Side-chain replacements in a nanobody against CutA

The target is the divalent-cation tolerance protein CutA from Campylobacterales.

Target sequence: MNYCIIQTTYDKKKIASKVATMLLAKKLAACIQLNKIKSFYTYENKLHKDSEYILSIKTKKSKYDEIQSFIKATHPYNLPEIICIDITNASEEYLQWIEENVE

Starting nanobody, numbered sequentially along the chain: DVQLVESGGGLVQAGGSLGLSCAASGTIFGRDTVGWYRQAPGKQREMVATSIGALITDYADSAKGRFTISRDNAKNTVYLQMNSLKPEDTAVYYCNYKKSVLPSVSTDYWGQGTQVTVSS

In silico complex, binder last:
Amino acid sequence: MNYCIIQTTYDKKKIASKVATMLLAKKLAACIQLNKIKSFYTYENKLHKDSEYILSIKTKKSKYDEIQSFIKATHPYNLPEIICIDITNASEEYLQWIEENVE
Amino acid sequence: DVQLVESGGGLVQAGGSLGLSCAASGTIFGRDTVGWYRQAPGKQREMVATSIGALITDYADSAKGRFTISRDNAKNTVYLQMNSLKPEDTAVYYCNYKKSVLPSVSTDYWGQGTQVTVSS
């Protein structure tokens, strides 16, 4: 399908909220959900446990490159999570709504 | 080695303006977070303004509308323009450069500070 969820994480809610608002204002996404999460990862053989805020960005796959560039330009980390998850099936009405709200 | 050198501090009367600058050597700011913090005697160091990835700025409530952070990556320099200064803005102002790879994998670099004194 031509639709996806793009995910990225931020360490501060205020910054995540600003990025979400900016993406919506640019019509790069139809809906963005923000959740508090715990992130567990190993870096240089050391376990890290962080509190973060994840954005789940509902949009068209054609917008991935532009969204990735915007996220990098607003991101405090040099290795930010930026992934695209395909929407393999969804209600026709919801997909139409995404199409109409992403330019 | 990373070094940050602040300049532009001094004595100014209430209502006046000052421009601070911070030049970095031994690194390139790039998209990294840079900012200004201040510490008045007997108080904790507090954020004044930050620039994140060149597109996001964040200000303390006390600075909003009066102070402006900007950066010139070609000169590897960050600025703080301070207008409508008040006696309560009196503090040592510190430049901060935060090089972050991941949320808890980061290094903070600090300048030596520059004194700003606002007289009534």

Structures and effects alike are computed, not measured, with each effect drawn from a comparison of predicted interfaces.

The first round makes the replacement I52T in the nanobody's CDR2, and predicted affinity falls. In the parent sequence, the best design at any given stage, I52 rests against target I15 and P76. Threonine trades part of that hydrocarbon for a hydroxyl, probably a poor match for these nonpolar neighbors, although the variant cannot be placed reliably on the target.

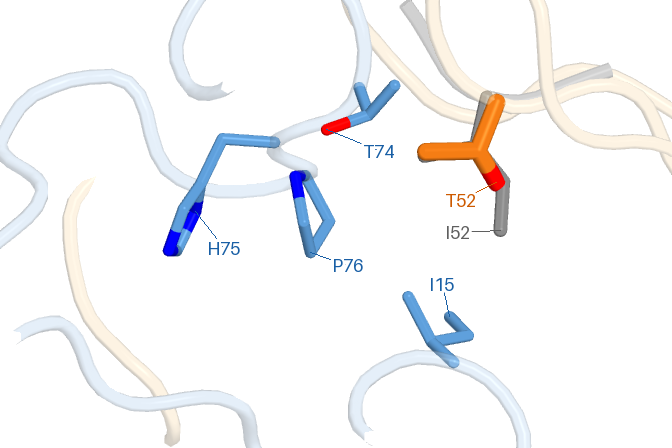
I52T beside target I15, T74, H75 and P76, with the old side chain gray, the new one orange and target residues blue. Each close-up shows one of several predicted models, with close polar atoms joined by dashes; the text goes by what most predictions agree on, which may be fewer bonds.

With P103A in CDR3, predicted affinity holds about level. Proline lies against target Y41, D50, E52 and Y77, and alanine keeps all but Y41. Small contacts come and go elsewhere, and the proline ring appears dispensable. The parent sequence is kept.

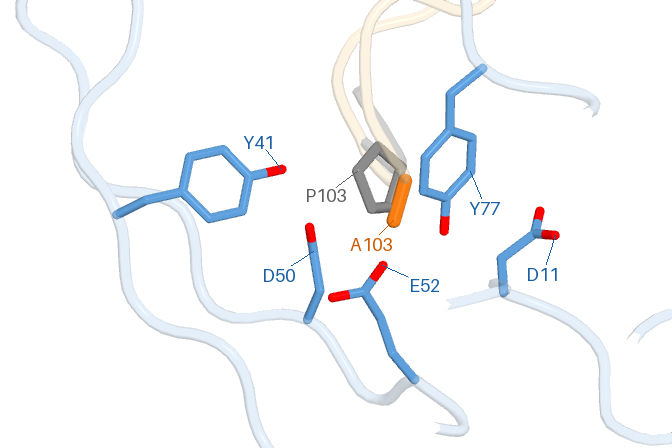
P103A with target D11, Y41, D50, E52 and Y77.

I52S lowers predicted affinity. The binding arrangement is uncertain, but serine, smaller still than threonine, would be expected to leave target I15 and P76 poorly covered.

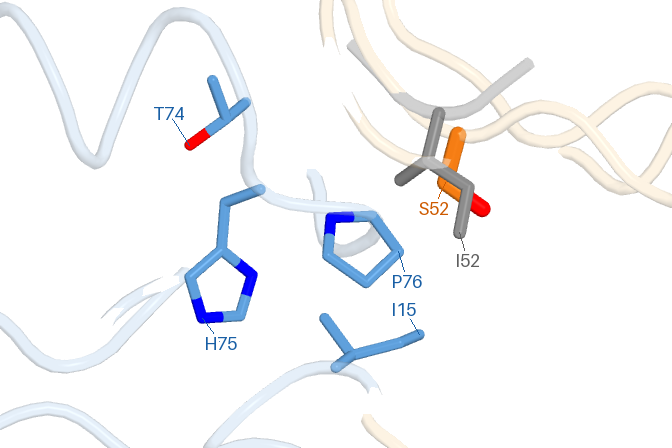
I52S with target I15, T74, H75 and P76.

The next round combines L102E and P103I in CDR3, and predicted affinity falls steeply. No dependable complex emerges. Binder L102 normally sits against target Y41, Y43 and L79, where burying a charge would be costly, while isoleucine could crowd the proline's site near acidic D50 and E52. Either replacement could be responsible.

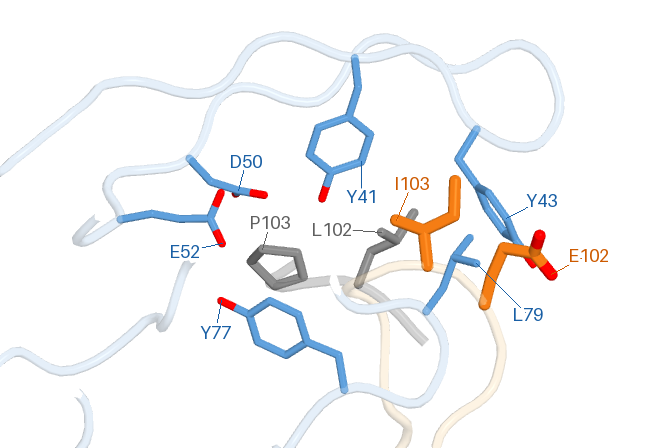
L102E and P103I, laid onto the earlier design's pose, with target Y41, Y43, D50, E52, Y77 and L79.

S104N, also in CDR3, brings a large fall in predicted affinity. The serine hydroxyl hydrogen-bonds to target Y41, H48 and D50, and its backbone also bonds to Y41 and D50. Asparagine is polar too, but its larger amide may not fit this close network. The variant's position on the target is unresolved.

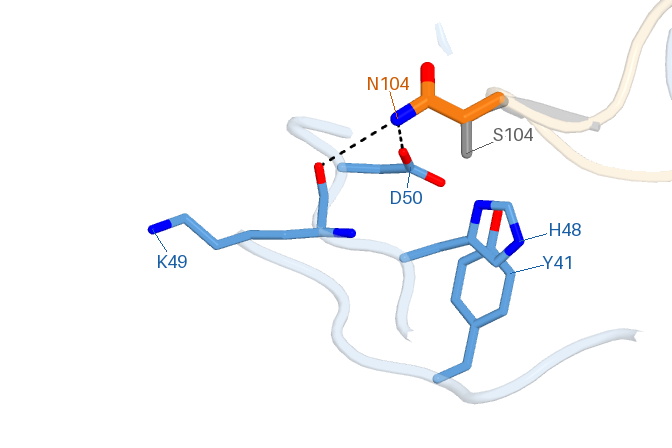
S104N with target Y41, H48, K49 and D50.

For I52H, predicted affinity falls, again without a trustworthy pose. Histidine offers bulk, but as a flat, polar ring. Size alone therefore seems insufficient beside target I15 and P76.

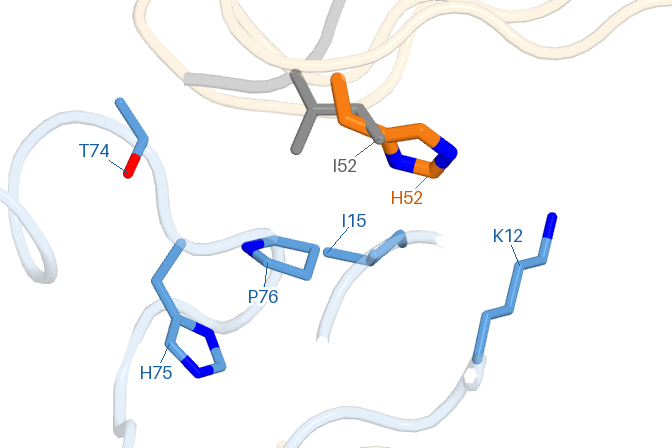
I52H with target K12, I15, T74, H75 and P76.

Pairing I52T with V101I in CDR3 reduces predicted affinity. Binder V101 touches target Y43 and shares a backbone hydrogen bond with L79, but the variant's contacts cannot be read with confidence. Since I52T is unfavorable alone, the round says little about isoleucine at 101.

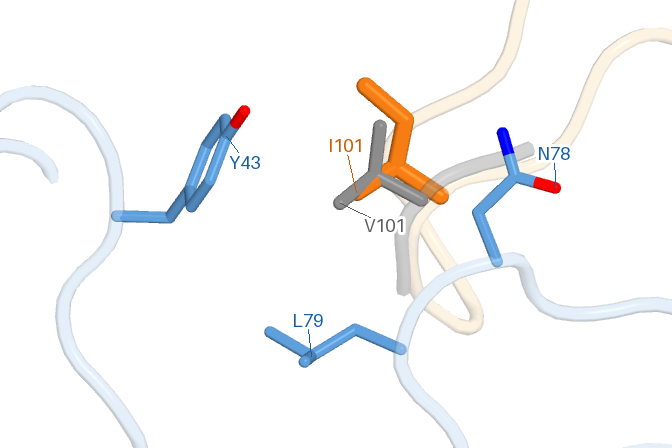
V101I, from the pair with I52T, beside target Y43, N78 and L79.

I52L and G53Y go into CDR2 together, and predicted affinity drops sharply. Leucine preserves the nonpolar character of 52 but branches differently. Tyrosine puts a large ring where glycine only grazes target A73. Crowding or an altered loop shape is plausible, but there is no reliable structure and the effects cannot be separated.

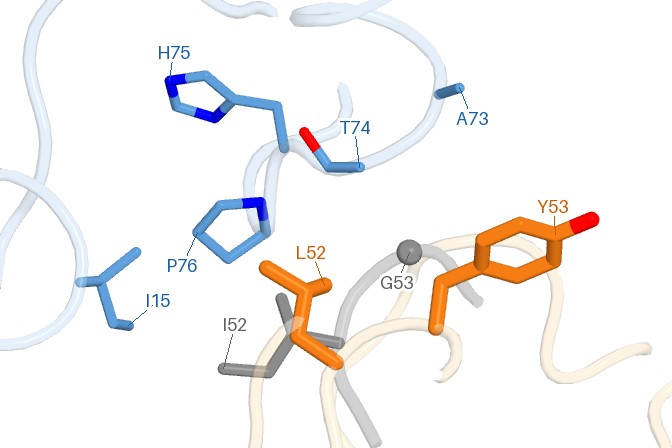
I52L and G53Y with target I15, A73, T74, H75 and P76.

Under S100Y in CDR3, predicted affinity falls. Serine engages target N78 through backbone hydrogen bonding. Tyrosine keeps the bond between the two backbones, adds one to target D11, and lies against D11, P76 and Y77. Binder K64 also ends up near the like charge of target K14. These mostly favorable contacts do not explain the loss.

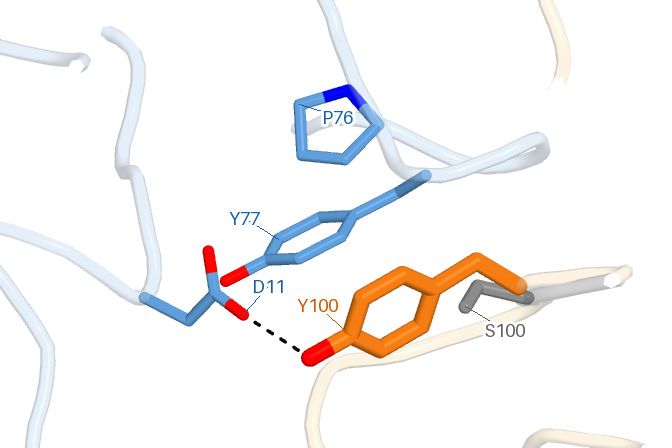
S100Y with target D11, P76 and Y77.

Predicted affinity falls a long way with S104R, and no convincing pose is found. Arginine might seem suited to acidic target D50 and E52, but it is probably too long for the space where serine bonds to Y41, H48 and D50.

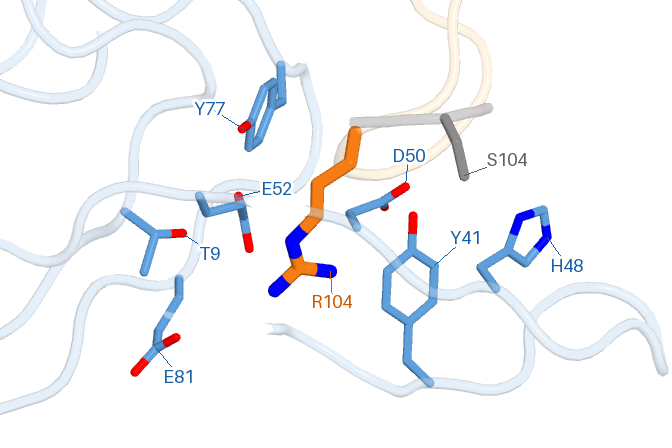
S104R, laid onto the earlier design's pose, with target T9, Y41, H48, D50, E52, Y77 and E81.

With S100Q, predicted affinity rises. Glutamine retains the backbone pairing with target N78, hydrogen-bonds to D11 and rests on Y77, although binder S104 loses its bonds to target Y41. Tyrosine also reaches D11, and both variants bring binder K64 near target K14, so neither feature accounts for the difference. A slender, flexible side chain may reach D11 with less strain than a ring. S100Q enters the parent sequence.

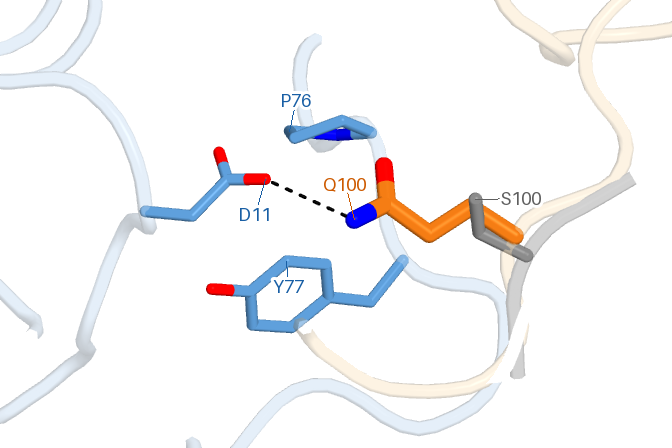
S100Q with target D11, P76 and Y77.

The following round joins A54L in CDR2 with V101L in CDR3, and predicted affinity rises. Alanine 54 has no lasting contact, whereas leucine there forms a backbone hydrogen bond with target A73. Leucine 101 extends valine's packing from target Y43 to N78 and L79, keeping the backbone bond to L79 but not that to N78. Binder S104 regains its bonds to Y41. Fuller nonpolar packing may help, but neither replacement is tested alone. Both are carried forward.

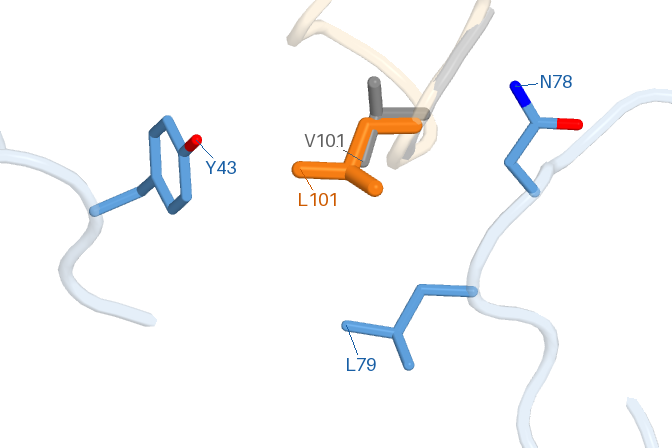
V101L, from the pair with A54L, beside target Y43, N78 and L79.

L55G in CDR2 lowers predicted affinity. Leucine covers target F70, A73 and T74 and bonds to the backbone of A73, while glycine makes no persistent contact. Binder L54 now touches target M22, apparently without compensating. This helical surface seems to favor a substantial nonpolar side chain.

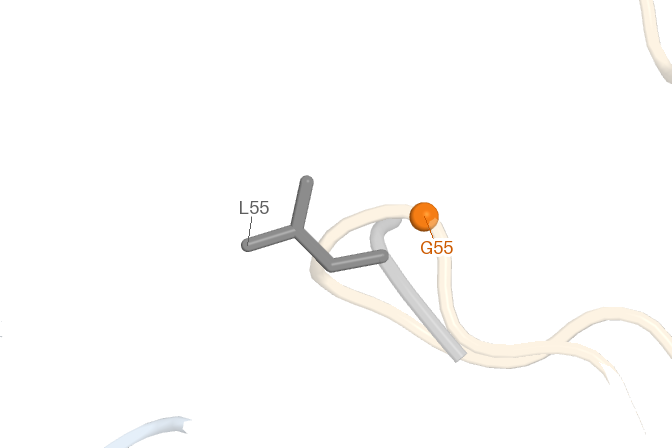
L55G, with the old binder laid onto the new pose and no target residue near enough to draw.

After P103G, predicted affinity is essentially unchanged. Glycine gives up proline's packing on target Y41, D50, E52 and Y77, but its backbone hydrogen-bonds to Y77. Binder L102 and V105 pick up target Y77 and Y41, respectively, so neighbors may make up for the missing ring. Proline stays in the parent sequence.

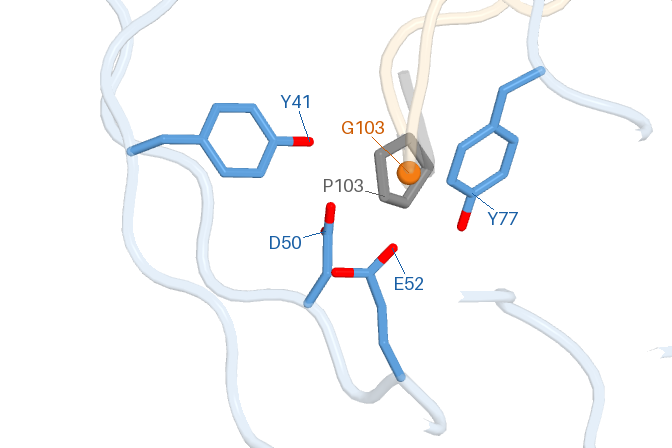
P103G with target Y41, D50, E52 and Y77.

Combining the reversion Q100S with S104F causes a large fall in predicted affinity and leaves the pose in doubt. The reversion removes the side chain that reaches target D11, and phenylalanine has no hydroxyl for Y41, H48 and D50. The result agrees with the other enlargements at 104, though both replacements may contribute.

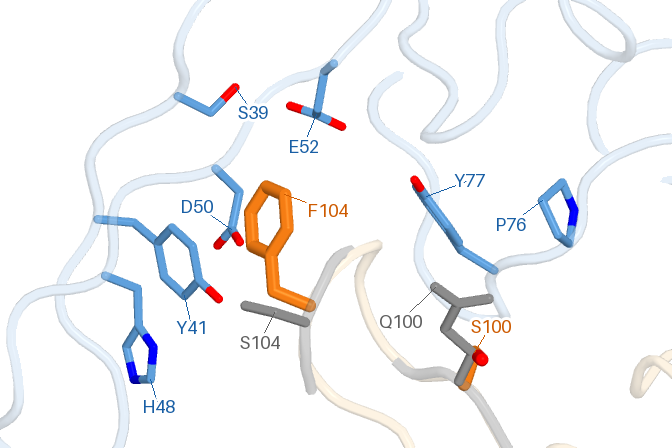
Q100S and S104F with target S39, Y41, H48, D50, E52, P76 and Y77.

I56V in CDR2 raises predicted affinity. Isoleucine touches target K18, M22 and T74, whereas valine lies against K14, I15 and K18, whose lysines offer hydrocarbon stems as well as charged tips. Binder L55 takes up M22, and the backbone of binder T57 bonds to K14. Some contacts are lost, including binder I52 with target P76 and binder D32 with target N78. The shorter side chain may let the loop settle more comfortably along the helix. I56V joins the parent sequence.

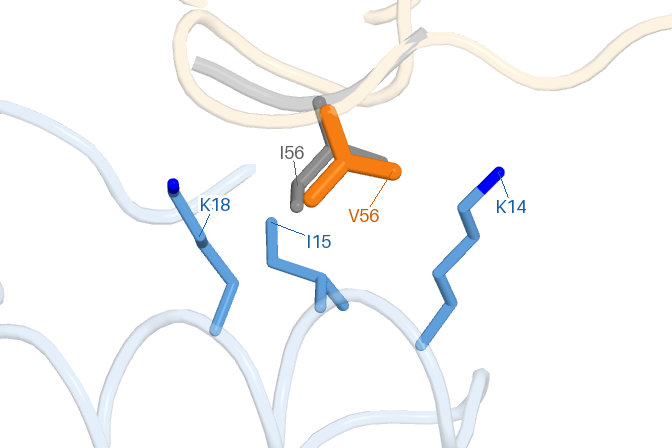
I56V, with the old binder laid onto the new pose, beside target K14, I15 and K18.

When I52V and S104T are made together, predicted affinity falls. Valine keeps isoleucine's contact with target I15 and adds K12. Threonine still hydrogen-bonds to target Y41 and H48, but only presses against D50, to which serine bonds. Losing those bonds is a plausible cost, though the replacement at 52 may share responsibility.

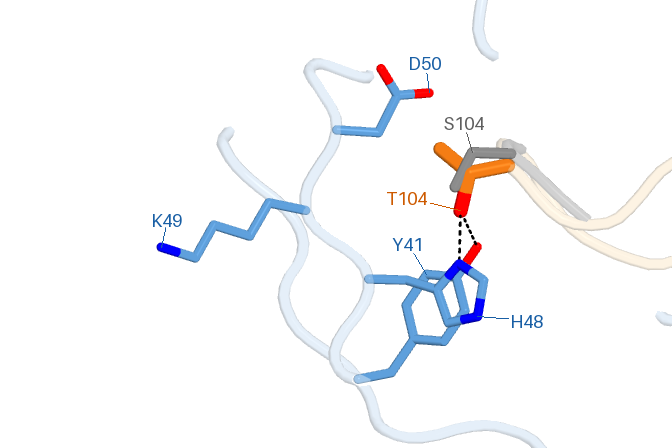
S104T, from the pair with I52V, beside target Y41, H48, K49 and D50.

The best design overall carries A54L, I56V, S100Q and V101L. Its interface is modelled with confidence, and its predicted affinity is far above that of the starting nanobody.

Final sequence: DVQLVESGGGLVQAGGSLGLSCAASGTIFGRDTVGWYRQAPGKQREMVATSIGLLVTDYADSAKGRFTISRDNAKNTVYLQMNSLKPEDTAVYYCNYKKQLLPSVSTDYWGQGTQVTVSS

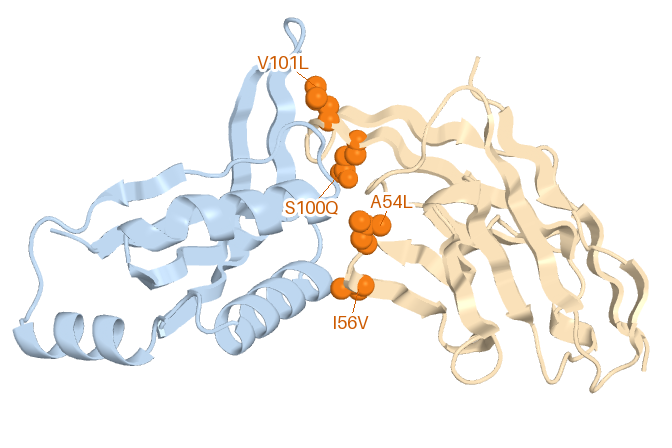
The whole final complex, with the target pale blue, the binder pale orange and side chains that differ from the start as orange spheres.

Against CutA's helical surface, the predictions favor aliphatic side chains in CDR2: isoleucine at 52 against target I15, leucine at 55 against M22 and T74, and the compact valine at 56 along K14, I15 and K18. Binder D58 forms a salt bridge with target K14, and binder R31 bonds to the backbone of target K72, H75 and Y77, though neither position is varied.

In CDR3, the predictions favor a flexible, polar glutamine at 100, reaching target D11 while its backbone pairs with N78. Leucines at 101 and 102 cover the patch formed by target Y41, Y43 and L79, with the support for L101 shared with L54. Position 103 accepts proline, alanine or glycine, while 104 does best with serine's small hydroxyl among target Y41, H48 and D50. The predictions argue against polar residues at 52, glycine at 55, tyrosine at 100 and, most strongly, bulky side chains at 104. Glutamate at 102 and tyrosine at 53 are also suspect, but only on the evidence of paired replacements.